Designing a nanobody against a Haloechinothrix amidase

Target, an amidase from Haloechinothrix (possibly a single domain of it): MSTLSELTCLVLGRPGPHASEEQLAGYFEKVATVHNRLAKEARTVTERETELALAGRIRDRAARLSASAMPVVASH

Starting nanobody, numbered sequentially along the chain: QVQLQESGGGVVGPGGSLRLACAFSGRLDDYLIVAWFRQTPGEERDFVAAIKIRSNRTSYGDFVEGRFTITRDNAKNTVNLQMNFLKPEDTADYYCAAIKKDGDGGLLVYWGQGTQVTVSS

Computed backbone of the complex, before any changes:
């Protein structure tokens, strides 16, 4: 299974609307990881930078979801 | 509103060929990936082929064994699946799917309605 086919299957099998924030965060981490692998396989600088940028944005979304899923102690 | 629609399915004998098309109402360059999946009754959708729109890099399911080719056609704003040397086991509903960036670090997924391919003697 190629990295492209893995990404395609992963995105098309995304968690449903009832998925927890923790499940969504885990999903987005997997997607970002696959984009990082696509960057390693890239044949041009532009393609590599595009994949790294996508991976970064997706991982940031995962981090925001993980922060929301954890108990947050209010500042004093 | 319909974002993509499949066409080109039909009935063909073993060893025959068919050409499927996935037509888009919006610009093809707005998409990241376009893919074909297939499904037989009672089974999950099976990966057939994908194309990364900007790079034209492609990938195929193992069962394709070099018999199918996915291409983009900018003039017709379509993604096509050329299927050669068809076998009875290729009989299925064929679905086009597309993946688009949503502008907030997420992804949008669109599916077509499907087109039936039947390979029979």
């Amino acid at each position: 299974m190629s990295t492209l086919s893995e990404l395609t299957c992963l995105v098309l099998g995304r968690p449903g609307p009832h998925a927890s924030e923790e499940q969504l965060a885990g999903y987005f981490e997997k997607v970002a990881t696959v984009h990082n692998r696509l960057a390693k396989e890239a044949r041009t600088v532009t393609e590599r930078e595009t994949e790294l940028a996508l991976a970064g944005r997706i991982r940031d979304r995962a981090a925001r979801l993980s922060a929301s899923a954890m108990p947050v102690v209010a500042s004093h | 509103q319909v974002q993509l629609q499949e066409s080109g399915g039909g009935v063909v004998g073993p060893g025959g060929s068919l050409r499927l098309a996935c037509a888009f109402s919006g610009r093809l360059d707005d998409y990241l990936i376009v893919a074909w999946f297939r499904q037989t009754p009672g089974e999950e959708r099976d990966f057939v082929a994908a194309i990364k729109i900007r790079s034209n890099r492609t990938s195929y399911g193992d069962f394709v064994e070099g018999r199918f080719t996915i291409t983009r056609d900018n003039a017709k704003n379509t993604v096509n699946l050329q299927m050669n040397f068809l076998k009875p086991e290729d009989t299925a509903d064929y679905y086009c799917a597309a993946i688009k960036k949503d502008g907030d670090g997420g992804l949008l997924v669109y599916w077509g309605q499907g087109t039936q391919v039947t390979v029979s003697s």

The structures and binding effects described here all come from computation, and none has been measured.

Step 1. What happens when the binder's leucine 107, in CDR3, is changed to valine? Prediction: affinity decreases. Leu107 rests against the target's Val11, and its backbone forms a hydrogen bond with the target's Arg14. With valine, the complex has no reliable modelled arrangement, so the new contacts cannot be read. The shorter side chain may reach the target's helix less well. The starting design remains the running best.

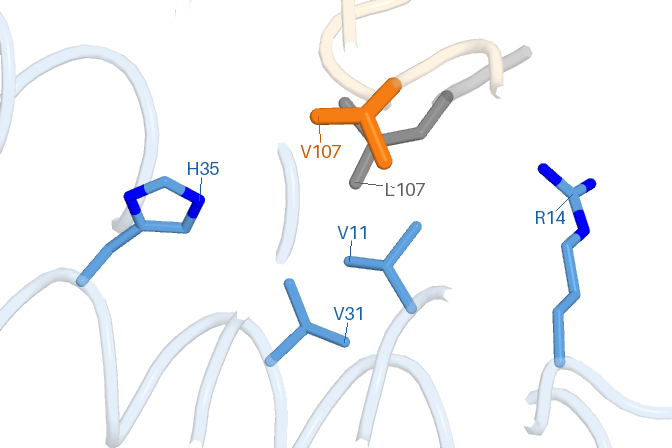
Leucine 107 to valine near the target's Val11, Arg14, Val31 and His35, with the old side chain gray, the new one orange and target residues blue. Each close-up shows one of several predicted models, with close polar atoms joined by dashes; the discussion ignores those that don't recur across predictions.

Step 2. How does the design respond to changing glycine 106 to aspartate, also in CDR3? Prediction: affinity increases. The glycine only grazes the target's Arg61, whereas Asp106 forms salt bridges with the target's Arg14 and Arg61 and lies against its Phe28. The binder's Asp104 also settles against Arg61. Elsewhere, the binder's Leu107 loses its backbone hydrogen bond, and the binder's Arg57 leaves the target's Arg43. Placing a negative charge between positive side chains probably outweighs those losses. Asp106 joins the running best.

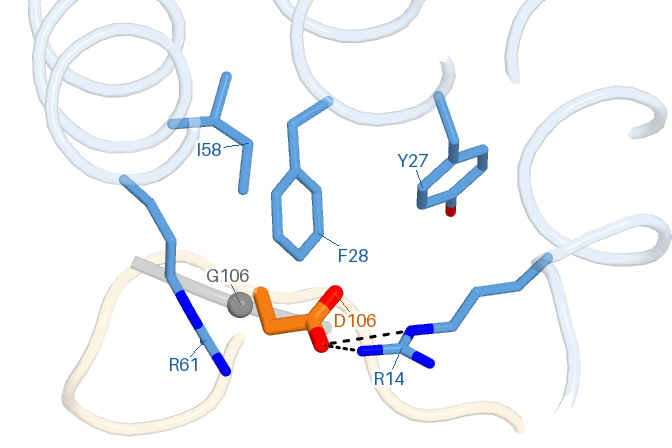
Glycine 106 to aspartate, with the target's Arg14, Tyr27, Phe28, Ile58 and Arg61.

Step 3. What follows from changing isoleucine 99 to threonine in CDR3? Prediction: affinity decreases sharply. Ile99 sits against the target's Thr8 and Val11, and with threonine no dependable binding geometry emerges. Threonine is branched like isoleucine but smaller and more polar, so it likely covers this largely nonpolar helix face poorly. Ile99 stays.

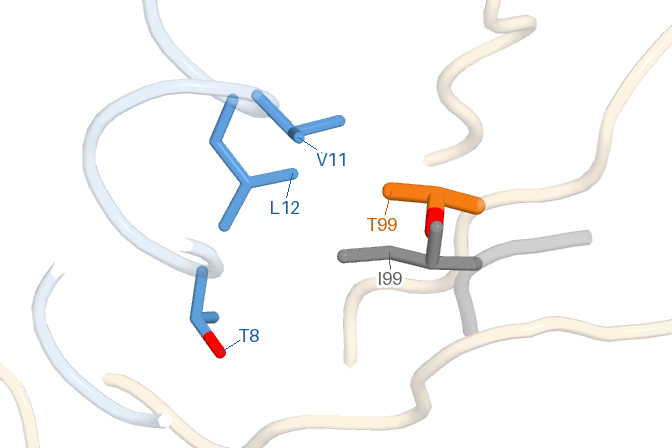
Isoleucine 99 to threonine, with the target's Thr8, Val11 and Leu12.

Step 4. Does changing arginine 54 to serine, in CDR2, make a difference? Prediction: affinity is essentially unchanged. Neither side chain keeps a lasting contact with the target, which probably explains why the charge is dispensable. Nearby, the binder's Arg57 trades a salt bridge with the target's Glu41 for contact with the target's Arg43. The mutation is not kept.

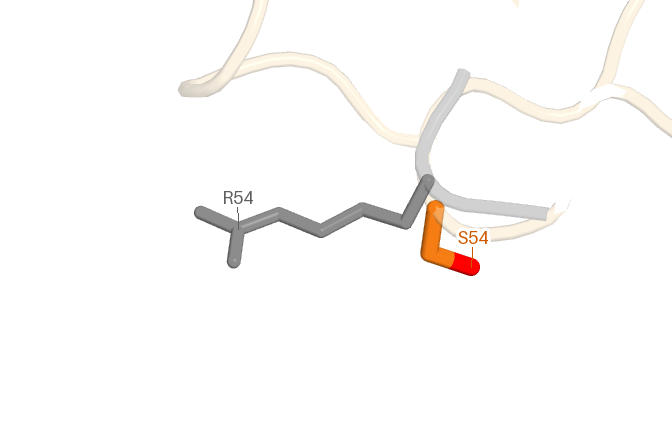
Arginine 54 to serine, with no target residue near enough to be drawn.

Step 5. What is the effect of changing leucine 108 to tyrosine in CDR3? Prediction: affinity stays about level. Neither leucine nor tyrosine engages the target consistently, so the ring seems to have nothing to work against. The binder's Asp104 loses a salt bridge with the target's Arg64 at no evident cost. The running best stays as it is.

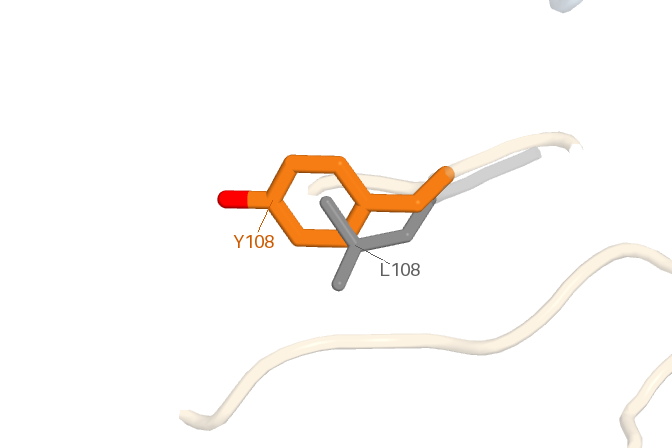
Leucine 108 to tyrosine, with no target residue in drawing range.

Step 6. How does a change from glycine 103 to serine, in the same loop, fare? Prediction: there is little change in affinity. Gly103 only brushes the target's Arg57, and serine makes no persistent contact. The loop apparently accepts a small side chain here without profiting from it. Gly103 is retained.

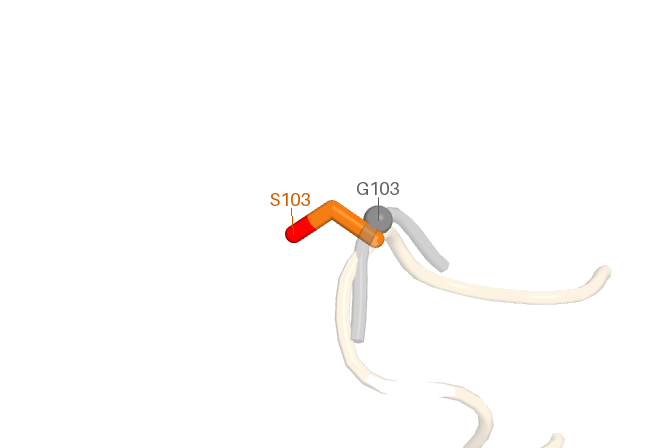
Glycine 103 to serine, with no target residue close enough to appear.

Step 7. What if CDR3 takes two mutations together, aspartate 102 to tyrosine and aspartate 104 to tyrosine? Prediction: affinity decreases. Asp102 has only a glancing contact with the target's Arg61, and Tyr102 has no stable partner. Asp104 lies against the target's Arg61 and forms salt bridges with it and Arg64, while Tyr104 merely leans on the target's Arg57. Losing negative charge beside this arginine-rich helix is a plausible cause, though the two mutations cannot be judged separately. Both aspartates stay.

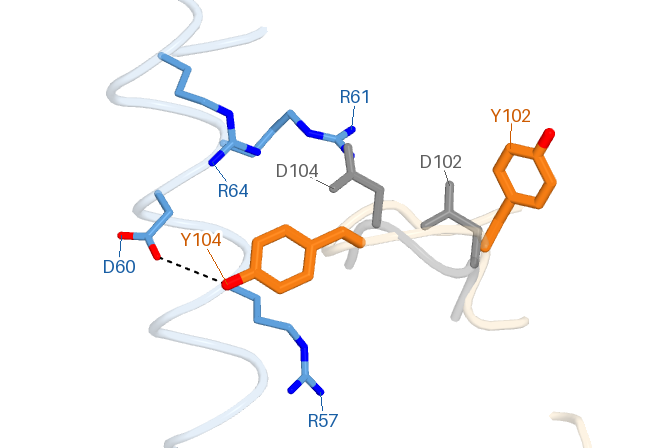
Aspartate 102 to tyrosine and aspartate 104 to tyrosine, with the target's Arg57, Asp60, Arg61 and Arg64.

Step 8. What comes of changing leucine 32 to tyrosine in CDR1, along with leucine 108 to tyrosine in CDR3? Prediction: affinity increases greatly. Leu32 scarcely reaches the target's Leu54. Tyr32 nestles among the target's Leu7, His35, Glu51 and Leu54, forming hydrogen bonds with His35 and Glu51, and the binder's Leu107 gains contact with Leu7. Tyr108 only skims the target's Arg14 and made no difference alone in step 5, so the gain most likely comes from Tyr32. Its ring suits the leucines while its hydroxyl suits their polar neighbours. Both tyrosines enter the running best.

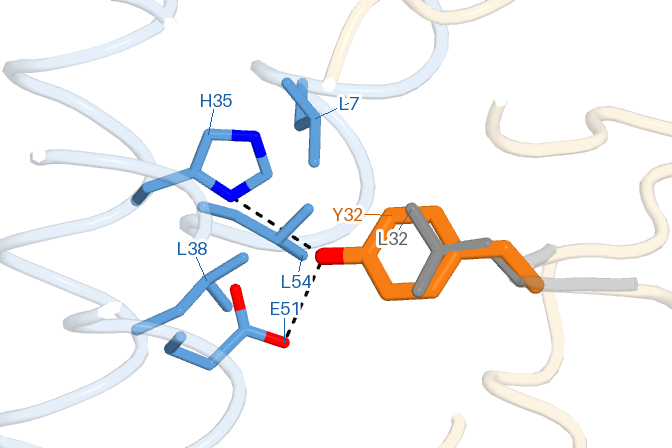
Leucine 32 to tyrosine, with the target's Leu7, His35, Leu38, Glu51 and Leu54.

Step 9. What happens on changing the binder's tyrosine 32 to isoleucine? Prediction: a large decrease in affinity results. Ile32 holds none of tyrosine's contacts with the target's Leu7, His35, Glu51 and Leu54. The binder's Lys52 also loses its salt bridge with the target's Glu47, and Leu107 parts from Leu7, although the binder's Asp106 gains contact with the target's Arg61. Like the original leucine, isoleucine seems to lack the reach and hydrogen bonding this pocket rewards. Tyr32 stays.

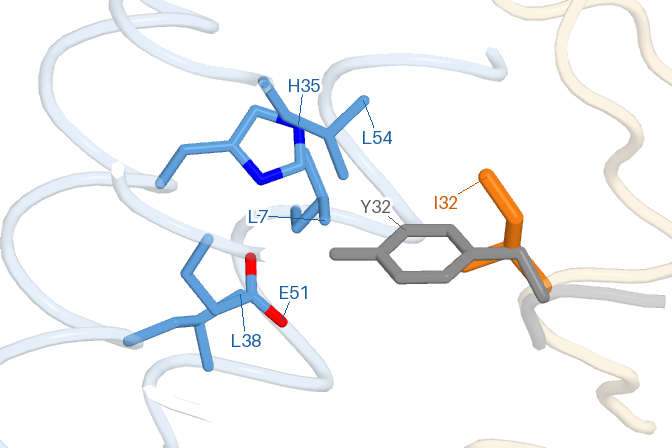
Tyrosine 32 to isoleucine, with the target's Leu7, His35, Leu38, Glu51 and Leu54.

Step 10. How does the design take a change from lysine 52 to glutamate in CDR2? Prediction: affinity decreases. Lys52 touches the target's Leu4 and Glu47 and forms salt bridges with Glu47 and Glu51. Glutamate keeps the Leu4 contact but puts a negative charge next to Glu51, so attraction probably turns into repulsion. The binder's Asp104 also stops resting against the target's Arg61. The running best keeps Lys52.

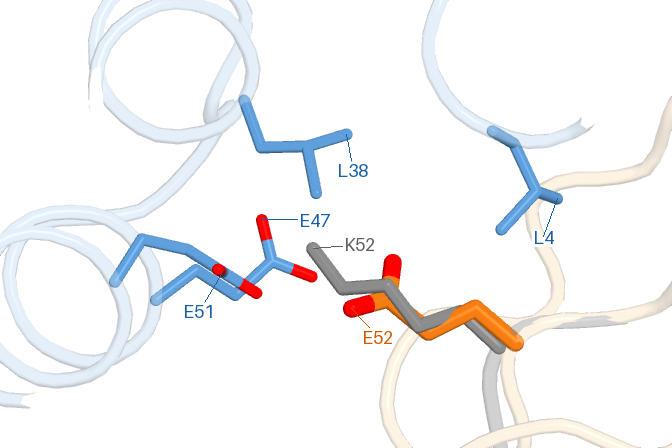
Lysine 52 to glutamate, with the target's Leu4, Leu38, Glu47 and Glu51.

Step 11. What does changing serine 55 to arginine, also in CDR2, do? Prediction: affinity decreases steeply. Both residues lie against the target's Glu47, but arginine forms no salt bridge with it. Farther away, the binder's Tyr32 loses its hydrogen bond with the target's His35, and the binder's Asp104 loses close contact with the target's Arg61. The bulky side chain may shift how the nanobody sits, though the local contacts do not explain so large an effect. Ser55 stays.

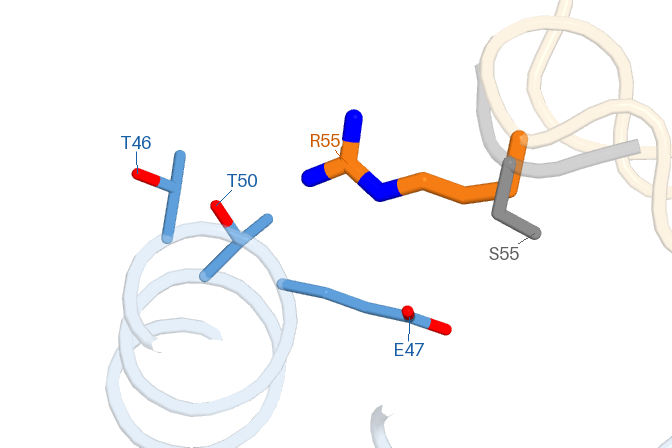
Serine 55 to arginine, with the target's Thr46, Glu47 and Thr50.

Step 12. Where does changing valine 109 to methionine, in CDR3, lead? Prediction: affinity increases. Both side chains meet the target's Val11 and Leu12, and the binder's framework residue Phe37 loses touch with the target's Cys9. The contacts alone therefore do not account for the gain. Perhaps the longer, more flexible methionine fits the same nonpolar surface more snugly. Met109 is carried into the running best.

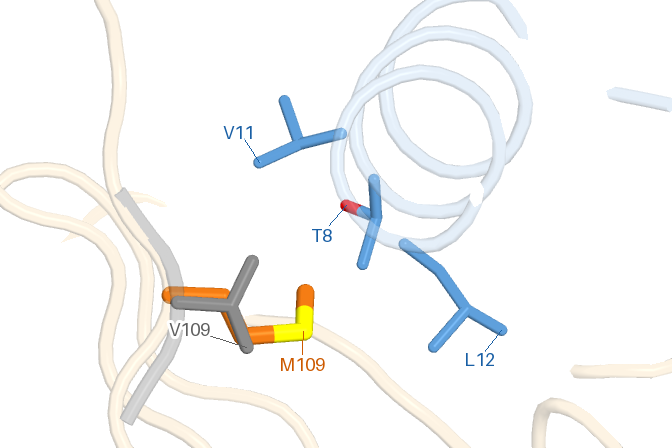
Valine 109 to methionine, with the target's Thr8, Val11 and Leu12.

Step 13. What results from pairing threonine 58 to methionine in CDR2 with leucine 107 to valine in CDR3? Prediction: affinity decreases. Position 58 stays at the fringe of the target's Leu4 with either residue. Leu107 spans the target's Leu7 and Val11, but valine reaches only Val11. The binder's Arg57 gains a salt bridge with the target's Glu41. Since valine alone also lowered predicted affinity in step 1, it is the likelier cause, though Met58 may contribute. Neither mutation is kept.

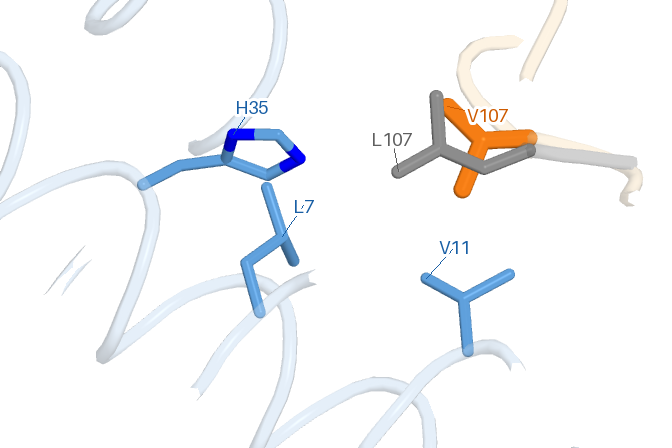
Leucine 107 to valine, with the target's Leu7, Val11 and His35.

Step 14. With Met109 now in place, what does changing tyrosine 32 to isoleucine do? Prediction: affinity decreases again. Isoleucine gives up tyrosine's whole network with the target's Leu7, His35, Glu51 and Leu54. Salt bridges also disappear between the binder's Lys52 and the target's Glu47, and between the binder's Asp106 and the target's Arg61. The drop is milder than in step 9, but Tyr32 still appears to anchor the interface, and it remains.

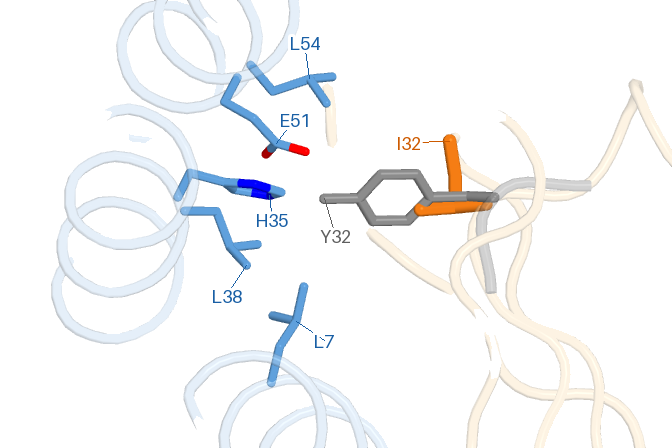
Tyrosine 32 to isoleucine, shown with the target's Leu7, His35, Leu38, Glu51 and Leu54.

Step 15. How does changing the binder's isoleucine 99 to phenylalanine turn out? Prediction: affinity decreases. Phenylalanine meets the same target residues, Thr8 and Val11, and the binder's Ile33 gains contact with Thr8, so no lost contact explains the result. Taken with threonine in step 3, it suggests that this spot needs a nonpolar side chain of about isoleucine's size and shape. The running best keeps Ile99.

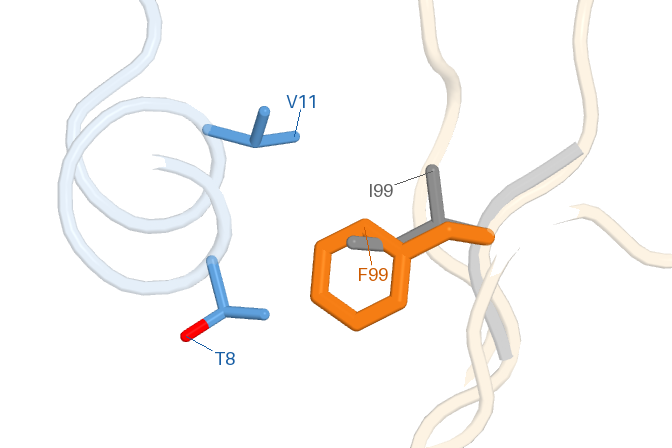
Isoleucine 99 to phenylalanine, with the target's Thr8 and Val11.

Step 16. What if the binder's lysine 52 is changed to arginine? Prediction: affinity holds roughly steady. Arginine preserves the contact with the target's Leu4 and the salt bridge with Glu51, though not the one with Glu47. Set beside glutamate in step 10, this suggests that positive charge matters more than which residue supplies it. Lys52 remains.

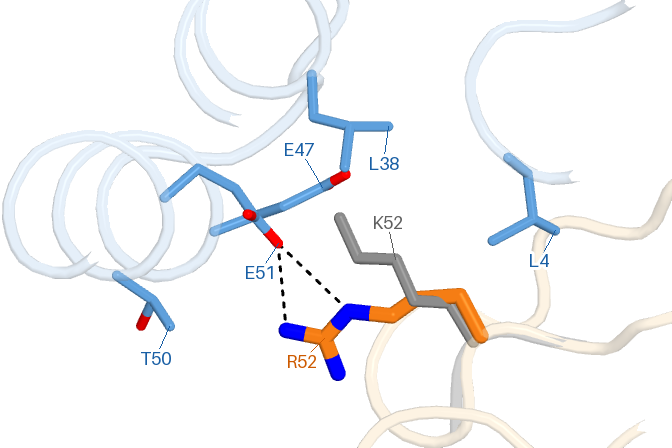
Lysine 52 to arginine, with the target's Leu4, Leu38, Glu47, Thr50 and Glu51.

Step 17. What is the result of changing threonine 58 to serine in CDR2? Prediction: no appreciable change in affinity follows. Both side chains make only faint contact with the target's Leu4, so threonine's extra methyl group probably contributes little. The mutation is not carried forward.

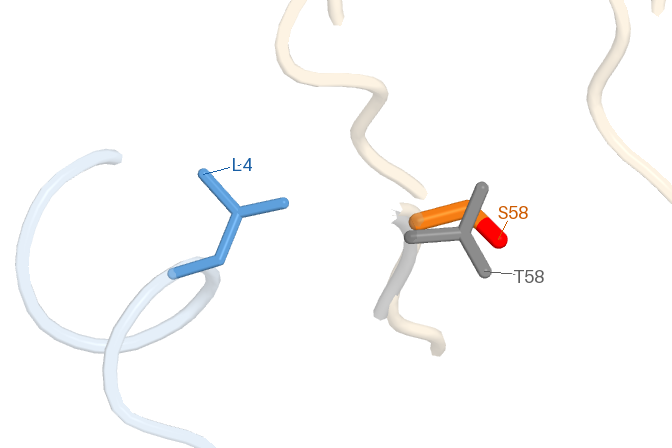
Threonine 58 to serine, with the target's Leu4.

Step 18. What happens when the binder's aspartate 106 is changed to proline? Prediction: affinity decreases. Proline still lies against the target's Phe28 but cannot form aspartate's salt bridges with Arg14 and Arg61. The binder's Asp104 also switches its salt bridge from the target's Arg61 to the target's Arg57. Both uncharged residues seen here, glycine and proline, fare worse than aspartate, which points to the charge, although proline may also constrain the loop. Asp106 stays.

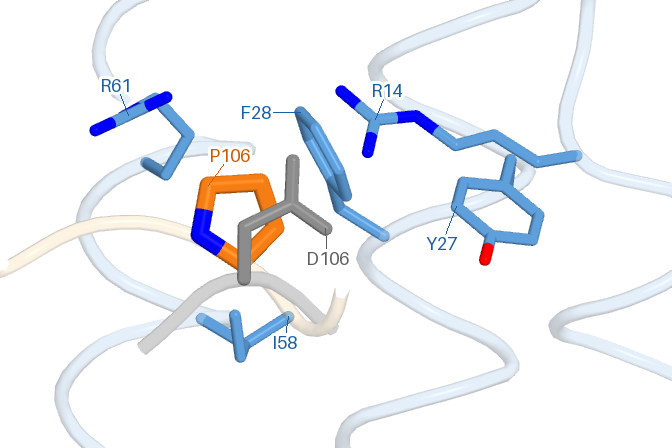
Aspartate 106 to proline, with the target's Arg14, Tyr27, Phe28, Ile58 and Arg61.

The best design overall is the one from step 12, which carries Tyr32, Asp106, Tyr108 and Met109. Its predicted affinity is far above that of the start, and its interface is modelled with confidence.

Final sequence: QVQLQESGGGVVGPGGSLRLACAFSGRLDDYYIVAWFRQTPGEERDFVAAIKIRSNRTSYGDFVEGRFTITRDNAKNTVNLQMNFLKPEDTADYYCAAIKKDGDGDLYMYWGQGTQVTVSS

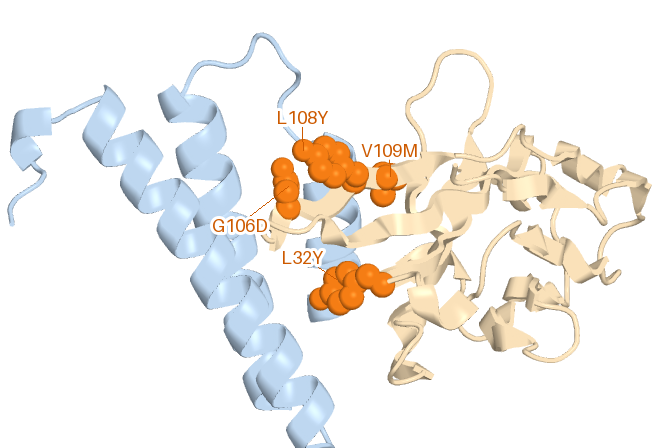
The whole final complex, with the target pale blue, the binder pale orange and the side chains that differ from the start as orange spheres.

The predictions favor a binder that covers the target's nonpolar helix face, from Leu4 to Leu12, with well-fitted hydrophobic side chains: isoleucine at 99, leucine at 107 and methionine at 109. The binder's Ile33, Phe37, Phe47 and Trp111 also line this face, though they were never varied. At binder position 32, the predictions strongly favor tyrosine, which reaches between the target's Leu7 and Leu54 and forms hydrogen bonds with its His35 and Glu51.

Around this core, they favor complementary charges: lysine or arginine at binder position 52 facing the target's Glu51, and aspartate at 106 between the target's Arg14 and Arg61, with Asp104 probably helping. Binder positions 54, 58, 103 and 108 appear tolerant of the single mutations tried. The predictions argue against leucine or isoleucine at 32, glutamate at 52, arginine at 55, threonine or phenylalanine at 99, valine at 107, and removing the negative charges that CDR3 presents to the target's arginines.